# Substitutions in a minibinder against an Enterobacterales DUF4019 domain-containing protein

Target, DUF4019 domain-containing protein: MKTFIRHLYIIIIIFTSCACSPINDEMAQNGVREFHYMYQQKNYAEIYSKTSNSFKSATTESEFINLLTTANNKNLGKLKSSRIKVKKKIHHIIGNNEVVLVYLSEFSNRIVYETFLFEDVKGTMELKGYNYESLN

Starting binder: QLALYAFVWPDKATAKSLVRFWKRLGLGPGRSERVASRRRALKAAGFDDEEIEAVLASDEEEDEDAYIEEEEVDD

This is the structural model for those sequences.
């Protein structure tokens, strides 16, 4: 008897899941891994090329490259490890959904919180905001 | 000193929520560079100076145009 109820429950869940557009935080986390990889390769221009139009409106490519060059060569150094600490999924009634990911990241010179804001633009997570701030 | 990168937010509620979130993480307004960067982010989102000071002074959060799910991840 309980087995039949569980199977019916599973069928109902499957049918209702298509009514919502879930936020793909796993794709956003892949975006962070790509960001960190390109940071280590010092390929900041490729990071910038993948940012949202809103990000590009907020900063120029040269300003962004200078920020990450200074981070890599002086303020932070090379990335040693990074762990996700907070996921914040933002479901907008109107407009694109967003994901905020906060990482605790150890660089050779500092330990920082890194905050990434992604926007879901037609199924692709685009970087919309980035910052780092030291703990001390 | 670390530089806080500017954010461009599509709406005021999202910008306000994120600034308050950074404040709760202990990234509060104790450093002039962080405060200045957060002011710039809120100004870019369309807040005026009076609204900005109210946001920076308050921990209250209300966003009627969005549903937010938040999860702290264990070490």
């Amino acid at each position: 008897m309980k087995t039949f109820i569980r199977h019916l429950y599973i069928i109902i869940i499957i049918f209702t899941s298509c009514a919502c557009s879930p936020i793909n935080d796993e794709m956003a986390q892949n975006g962070v891994r790509e960001f960190h990889y390109m940071y280590q390769q010092k390929n900041y221009a490729e990071i910038y090329s993948k940012t949202s139009n809103s990000f590009k409106s907020a900063t120029t490519e040269s300003e962004f490259i200078n920020l990450l060059t200074t981070a890599n060569n002086k303020n932070l150094g090379k990335l040693k490890s990074s762990r996700i600490k907070v996921k914040k999924k933002i479901h907008h009634i109107i407009g694109n959904n967003e994901v905020v990911l906060v990482y605790l990241s150890e660089f050779s010179n500092r330990i920082v919180y890194e905050t990434f804001l992604f926007e879901d633009v037609k199924g692709t997570m685009e970087l919309k905001g980035y910052n780092y701030e030291s703990l001390n | 000193q670390l530089a806080l990168y500017a954010f461009v937010w599509p709406d005021k509620a999202t910008a306000k929520s994120l600034v308050r979130f950074w404040k709760r993480l202990g990234l509060g307004p104790g450093r002039s560079e962080r405060v200045a960067s957060r002011r710039r982010a809120l100004k870019a989102a369309g807040f005026d100076d009076e609204e900005i000071e109210a946001v920076l002074a308050s921990d209250e959060e209300e966003d009627e145009d969005a549903y937010i799910e938040e999860e702290e991840v264990d070490d």

All structures and binding changes here are computed predictions, unconfirmed by measurement.

## Leu25 to Glu

With Leu25 changed to Glu in its first helix, the binder is predicted to perform like the starting design. Neither can be placed reliably on the target, so there are no contacts to compare. The start remains the reference, meaning the best design so far, on which each mutant is built.

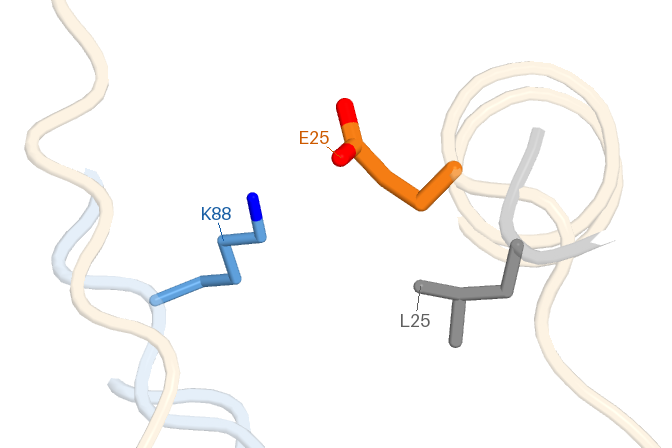
Leu25 to Glu near target Lys88, with the old binder laid onto the new pose (old side chain gray, new orange, target residues blue). Throughout, dashed lines are the polar contacts of just the one model drawn; the discussion ignores those that don't recur across predictions.

## Leu4 to Ala

For Leu4 to Ala, in the binder's first strand, the computed verdict is strongly beneficial. The binder gains a defined pose, in which Ala4 rests against target Asn75 and Arg110 and its backbone hydrogen-bonds to target Ser134. A small side chain probably lets the strand come close enough to pair with the target. This mutant becomes the reference.

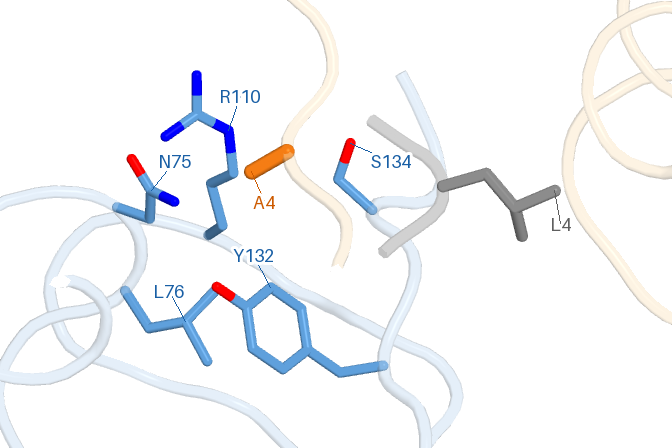
Leu4 to Ala among target Asn75, Arg110 and Ser134, with the old binder laid onto the new pose.

## Phe21 to Asn

Following Phe21 to Asn in the first helix, the modelled complex is far less stable. The ring covers target Val86, Lys88, Val100 and Val102, whereas Asn finds no lasting partner, and binder Leu25 also loses target Val86. This largely nonpolar patch appears to need a large hydrophobic side chain, and Phe21 stays.

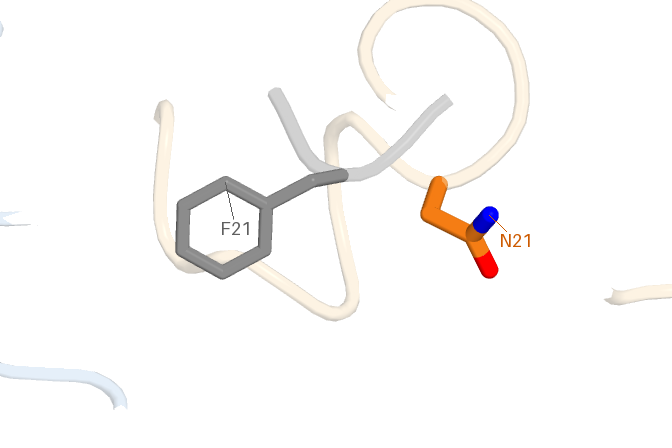
Phe21 to Asn, with the old binder laid onto the new pose and no target residue near enough to draw.

## Ala6 to Lys

Ala6 to Lys: predicted binding deteriorates sharply versus the reference. Ala6, in the first strand, touches target Leu67 and Tyr132 and pairs with the Tyr132 backbone. With Lys, the binder's placement becomes uncertain, plausibly because a long, charged side chain fits this nonpolar spot poorly. The substitution is dropped.

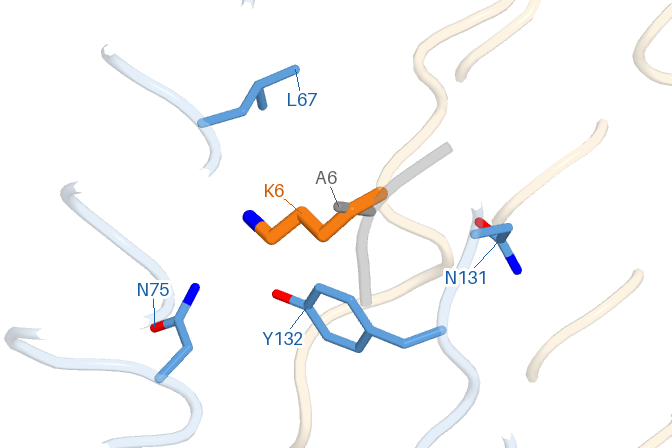
Ala6 to Lys beside target Leu67, Asn75, Asn131 and Tyr132.

## Ala6 to Leu and Ala66 to Gln

With Ala6 to Leu and Ala66 to Gln together, the predicted interaction suffers badly. In the reference, Ala6 sits against target Leu67 and Tyr132, while Ala66 in the second strand only grazes target Ile90, His91 and His92. The mutant has no dependable pose, and this comparison cannot divide the blame. Neither substitution is kept.

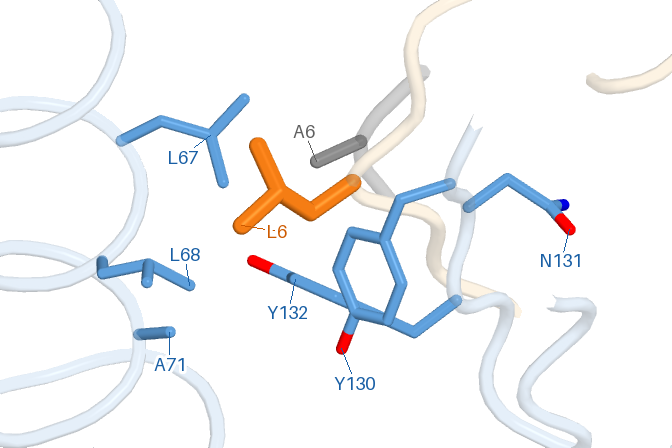
Ala6 to Leu near target Leu67, Tyr130 and Tyr132, with the mutant laid onto the earlier pose.

## Ala4 to Asp

With Ala4 changed to Asp, the binder is predicted to underperform the reference by a wide margin. Asp4 still pairs with target Ser134 but gives up alanine's contacts with target Asn75 and Arg110, and binder Leu2 loses its backbone hydrogen bond to that arginine. A carboxylate so close to the backbone may be hard to accommodate, even with a positive charge nearby. Ala4 stays.

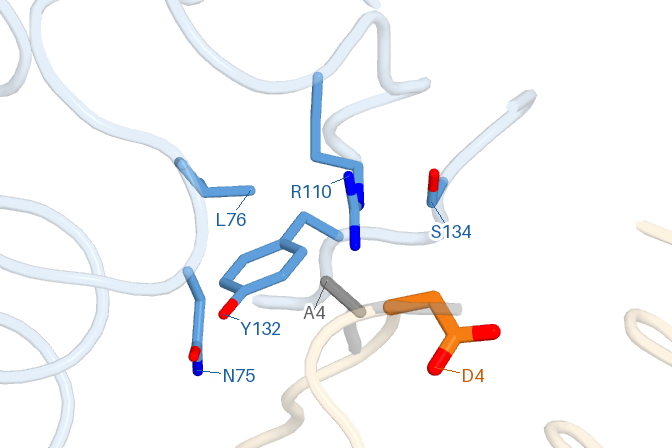
Ala4 to Asp among target Asn75, Arg110 and Ser134.

## Ser37 to Arg

For Ser37 to Arg, in the second helix, the computed verdict is strongly detrimental. Serine's hydrogen bond to target Glu133 becomes a salt bridge, and Arg also reaches the backbone of target Ser134. However, binder Gln1 and Leu2 lose target Arg110, and binder Ala4 loses target Asn75. The longer side chain may gain its contacts by displacing the binder's N-terminus, and it is not kept.

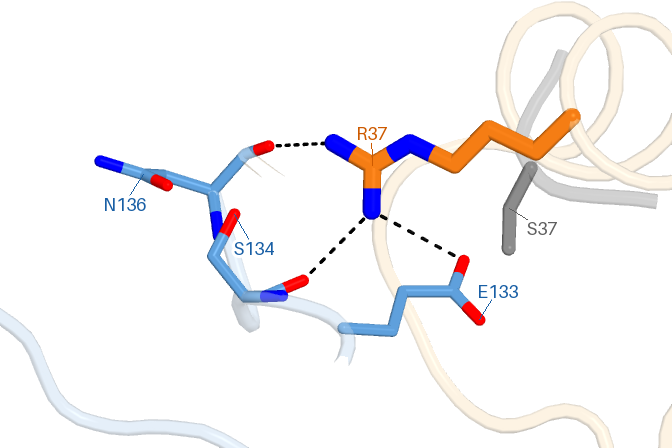
Ser37 to Arg beside target Glu133, Ser134 and Asn136.

## Phe21 to Arg

Following Phe21 to Arg, the complex is expected to be far less stable. The reference seats the ring on target Val86, Lys88, Val100 and Val102, but the mutant cannot be positioned with confidence. Size alone seems insufficient, since Arg would bring a positive charge to valines and a lysine. Phe21 is retained.

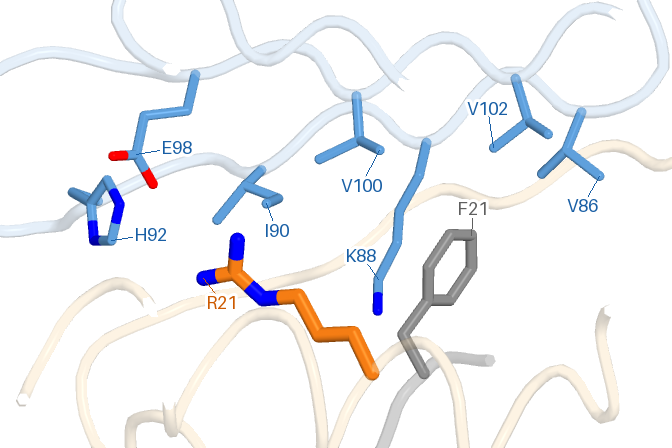
Phe21 to Arg near target Val86, Lys88, Val100 and Val102.

## Tyr5 to Phe and Ile68 to Val

Tyr5 to Phe with Ile68 to Val: predicted binding deteriorates greatly. Both strand positions keep their target partners, Glu133 for position 5 and Lys88 and Ile90 for position 68. Binder Glu69, however, loses its packing and salt bridge with target Lys89. That loss may contribute, but it cannot be assigned to either substitution, and both are dropped.

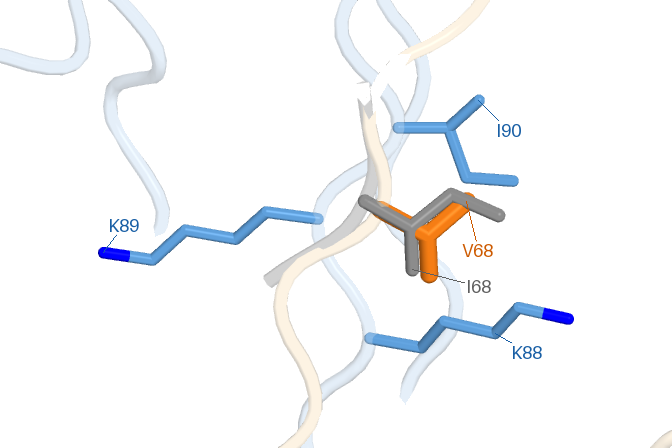
Ile68 to Val beside target Lys88, Lys89 and Ile90.

## Leu2 to Ala and Val35 to Glu

With Leu2 to Ala and Val35 to Glu together, the predicted interaction benefits. Position 2, in the N-terminal loop, keeps its backbone hydrogen bond to target Arg110. Position 35, in the second helix, has no persistent target contact before or after, and binder Asp75 loses its packing against target Arg83. These contacts do not explain the gain, and neither substitution can be credited alone. Both enter the reference.

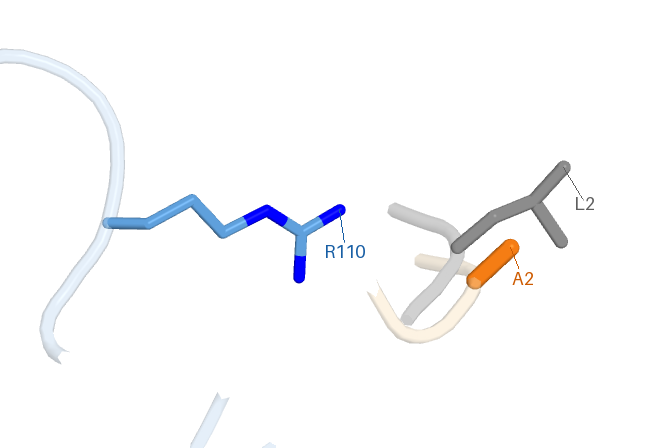
Leu2 to Ala beside target Arg110.

## Ala6 to Leu

With Ala6 to Leu alone, the binder is predicted to underperform the reference. Leu keeps alanine's contacts with target Leu67 and Tyr132 and adds Tyr130. Binder Trp9 also gains target Gly129 and Tyr130, and binder Pro10 gains target Ser54. The added contacts may reflect a strand shifting to make room for the extra bulk. Ala6 stays.

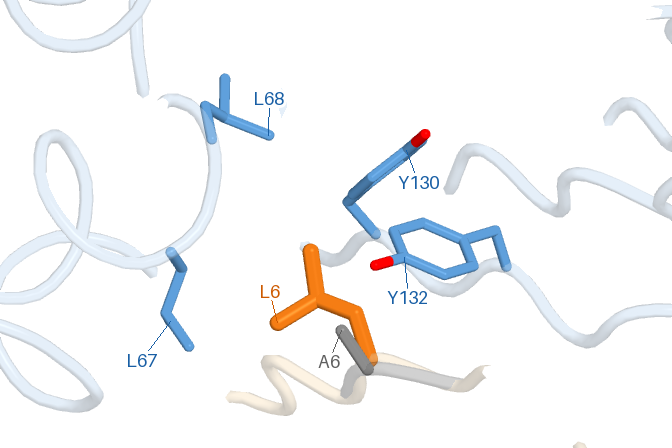
Ala6 to Leu among target Leu67, Leu68, Tyr130 and Tyr132.

## Trp9 to Phe

For Trp9 to Phe, in the loop after the first strand, the computed verdict is strongly beneficial. Trp only brushes target Ala58 and Asn131, whereas Phe settles against Asn131. Binder Val8 gains a backbone hydrogen bond to the same asparagine, and binder Phe21 regains contact with target Val100 and Val102, although binder Glu70 loses target Lys88. The smaller ring probably lets both strand and helix seat better. This mutant becomes the reference.

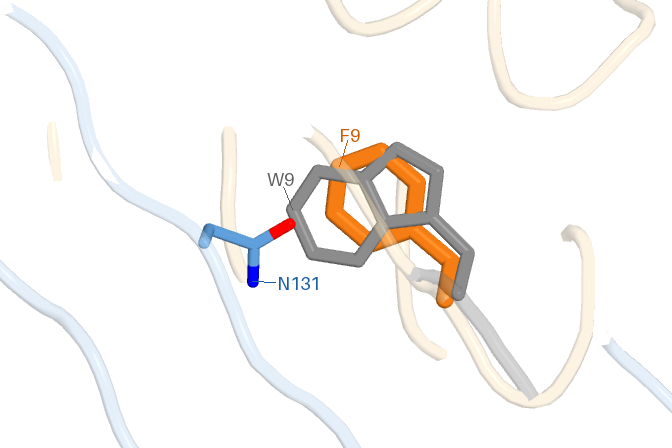
Trp9 to Phe beside target Asn131.

## Glu69 to Thr

Following Glu69 to Thr in the second strand, the modelled complex is less stable. Glu lies along target Lys89 and His91, forming a salt bridge with the first and a hydrogen bond with the second. The short, neutral Thr keeps only the backbone pairing with Lys89, which suggests that the side-chain interactions matter too. Glu69 stays.

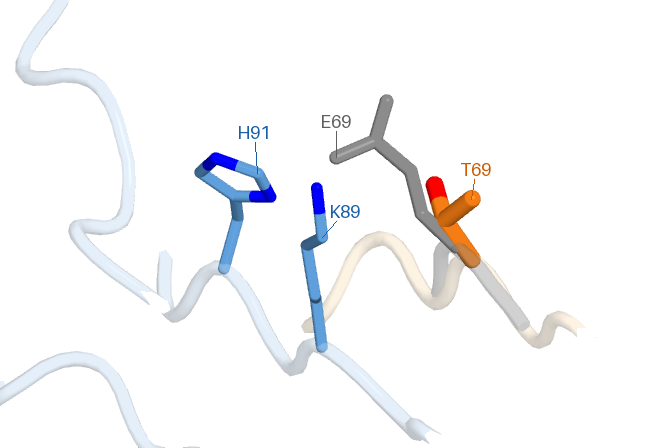
Glu69 to Thr beside target Lys89 and His91.

## Phe7 to Val

Phe7 to Val: predicted binding deteriorates steeply. Phe7, in the first strand, lies against target Asn131, while Val only skims Tyr130 and Asn131. The backbone hydrogen bond to Asn131 moves from binder Val8 to Ala6, and binder Pro10 trades target Leu117 for Ser54. The ring seems to help hold the strand in position, and it is retained.

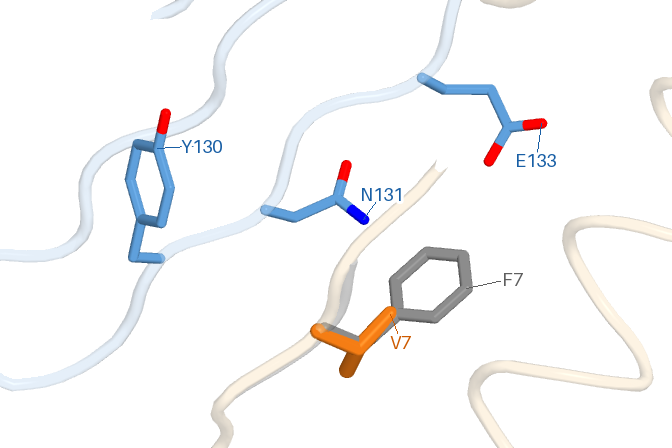
Phe7 to Val near target Tyr130, Asn131 and Glu133.

## Ala4 to Glu

The predicted interaction between the target and the Ala4 to Glu mutant suffers. Glu keeps alanine's contacts and adds a hydrogen bond to target Asn75 and a salt bridge to target Arg110, while binder Glu61 loses its salt bridge to target Lys88. Fitting and partly desolvating a larger, charged group may cost more than the new bonds return. Ala4 stays.

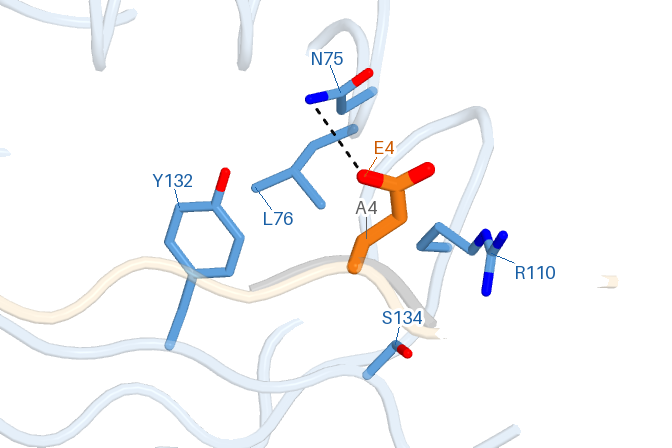
Ala4 to Glu among target Asn75, Arg110 and Ser134.

## Glu70 to Trp

With Glu70 changed to Trp in the second strand, the binder is predicted to underperform the reference. Glu makes only glancing contact with target Val86, Lys87 and Lys88. Trp leans on Lys88, but binder Val8 and Phe9 lose their contacts with target Asn131, and binder Phe21 loses target Val100. These losses probably outweigh the local gain, and the substitution is dropped.

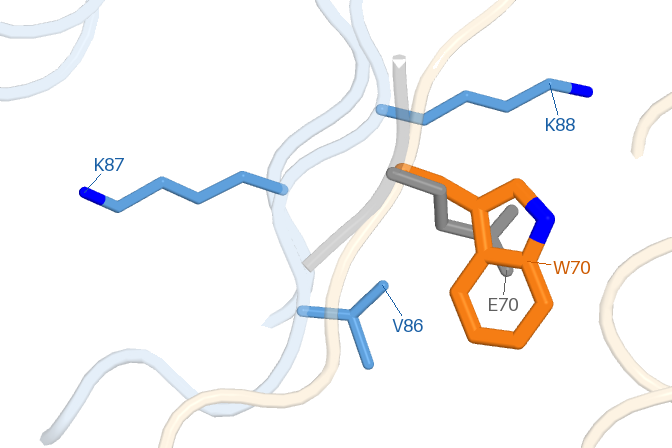
Glu70 to Trp beside target Val86, Lys87 and Lys88.

## Final design: Leu2 to Ala, Leu4 to Ala, Trp9 to Phe and Val35 to Glu

The best design carries these four substitutions, has a confidently modelled interface and is predicted to bind far better than the start.

Final binder: QAAAYAFVFPDKATAKSLVRFWKRLGLGPGRSEREASRRRALKAAGFDDEEIEAVLASDEEEDEDAYIEEEEVDD

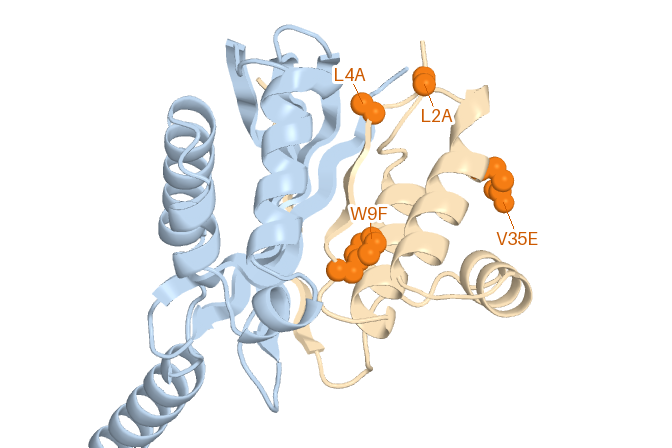
The final complex, with the target pale blue, the binder pale orange and side chains that differ from the start as orange spheres.

The predictions favor a binder that pairs backbone to backbone with two target strands, its first strand running along target Tyr130 to Ser134 and its second along target Lys85 to His91. In the first strand they favor alanine at binder position 4, facing target Asn75 and Arg110, and at position 6, facing target Leu67 and Tyr132. They favor phenylalanine at binder positions 7 and 9, against target Asn131, and at position 21, over the target's valine patch. In the second strand they favor glutamate at position 69, opposite target Lys89 and His91.

The predictions argue against larger or charged side chains at binder positions 4 and 6, polar or charged ones at 21, Val at 7, Trp at 9 or 70, and Arg at 37. An added local contact often comes with worse predicted binding, so each substitution is best judged by its effect on the whole interface.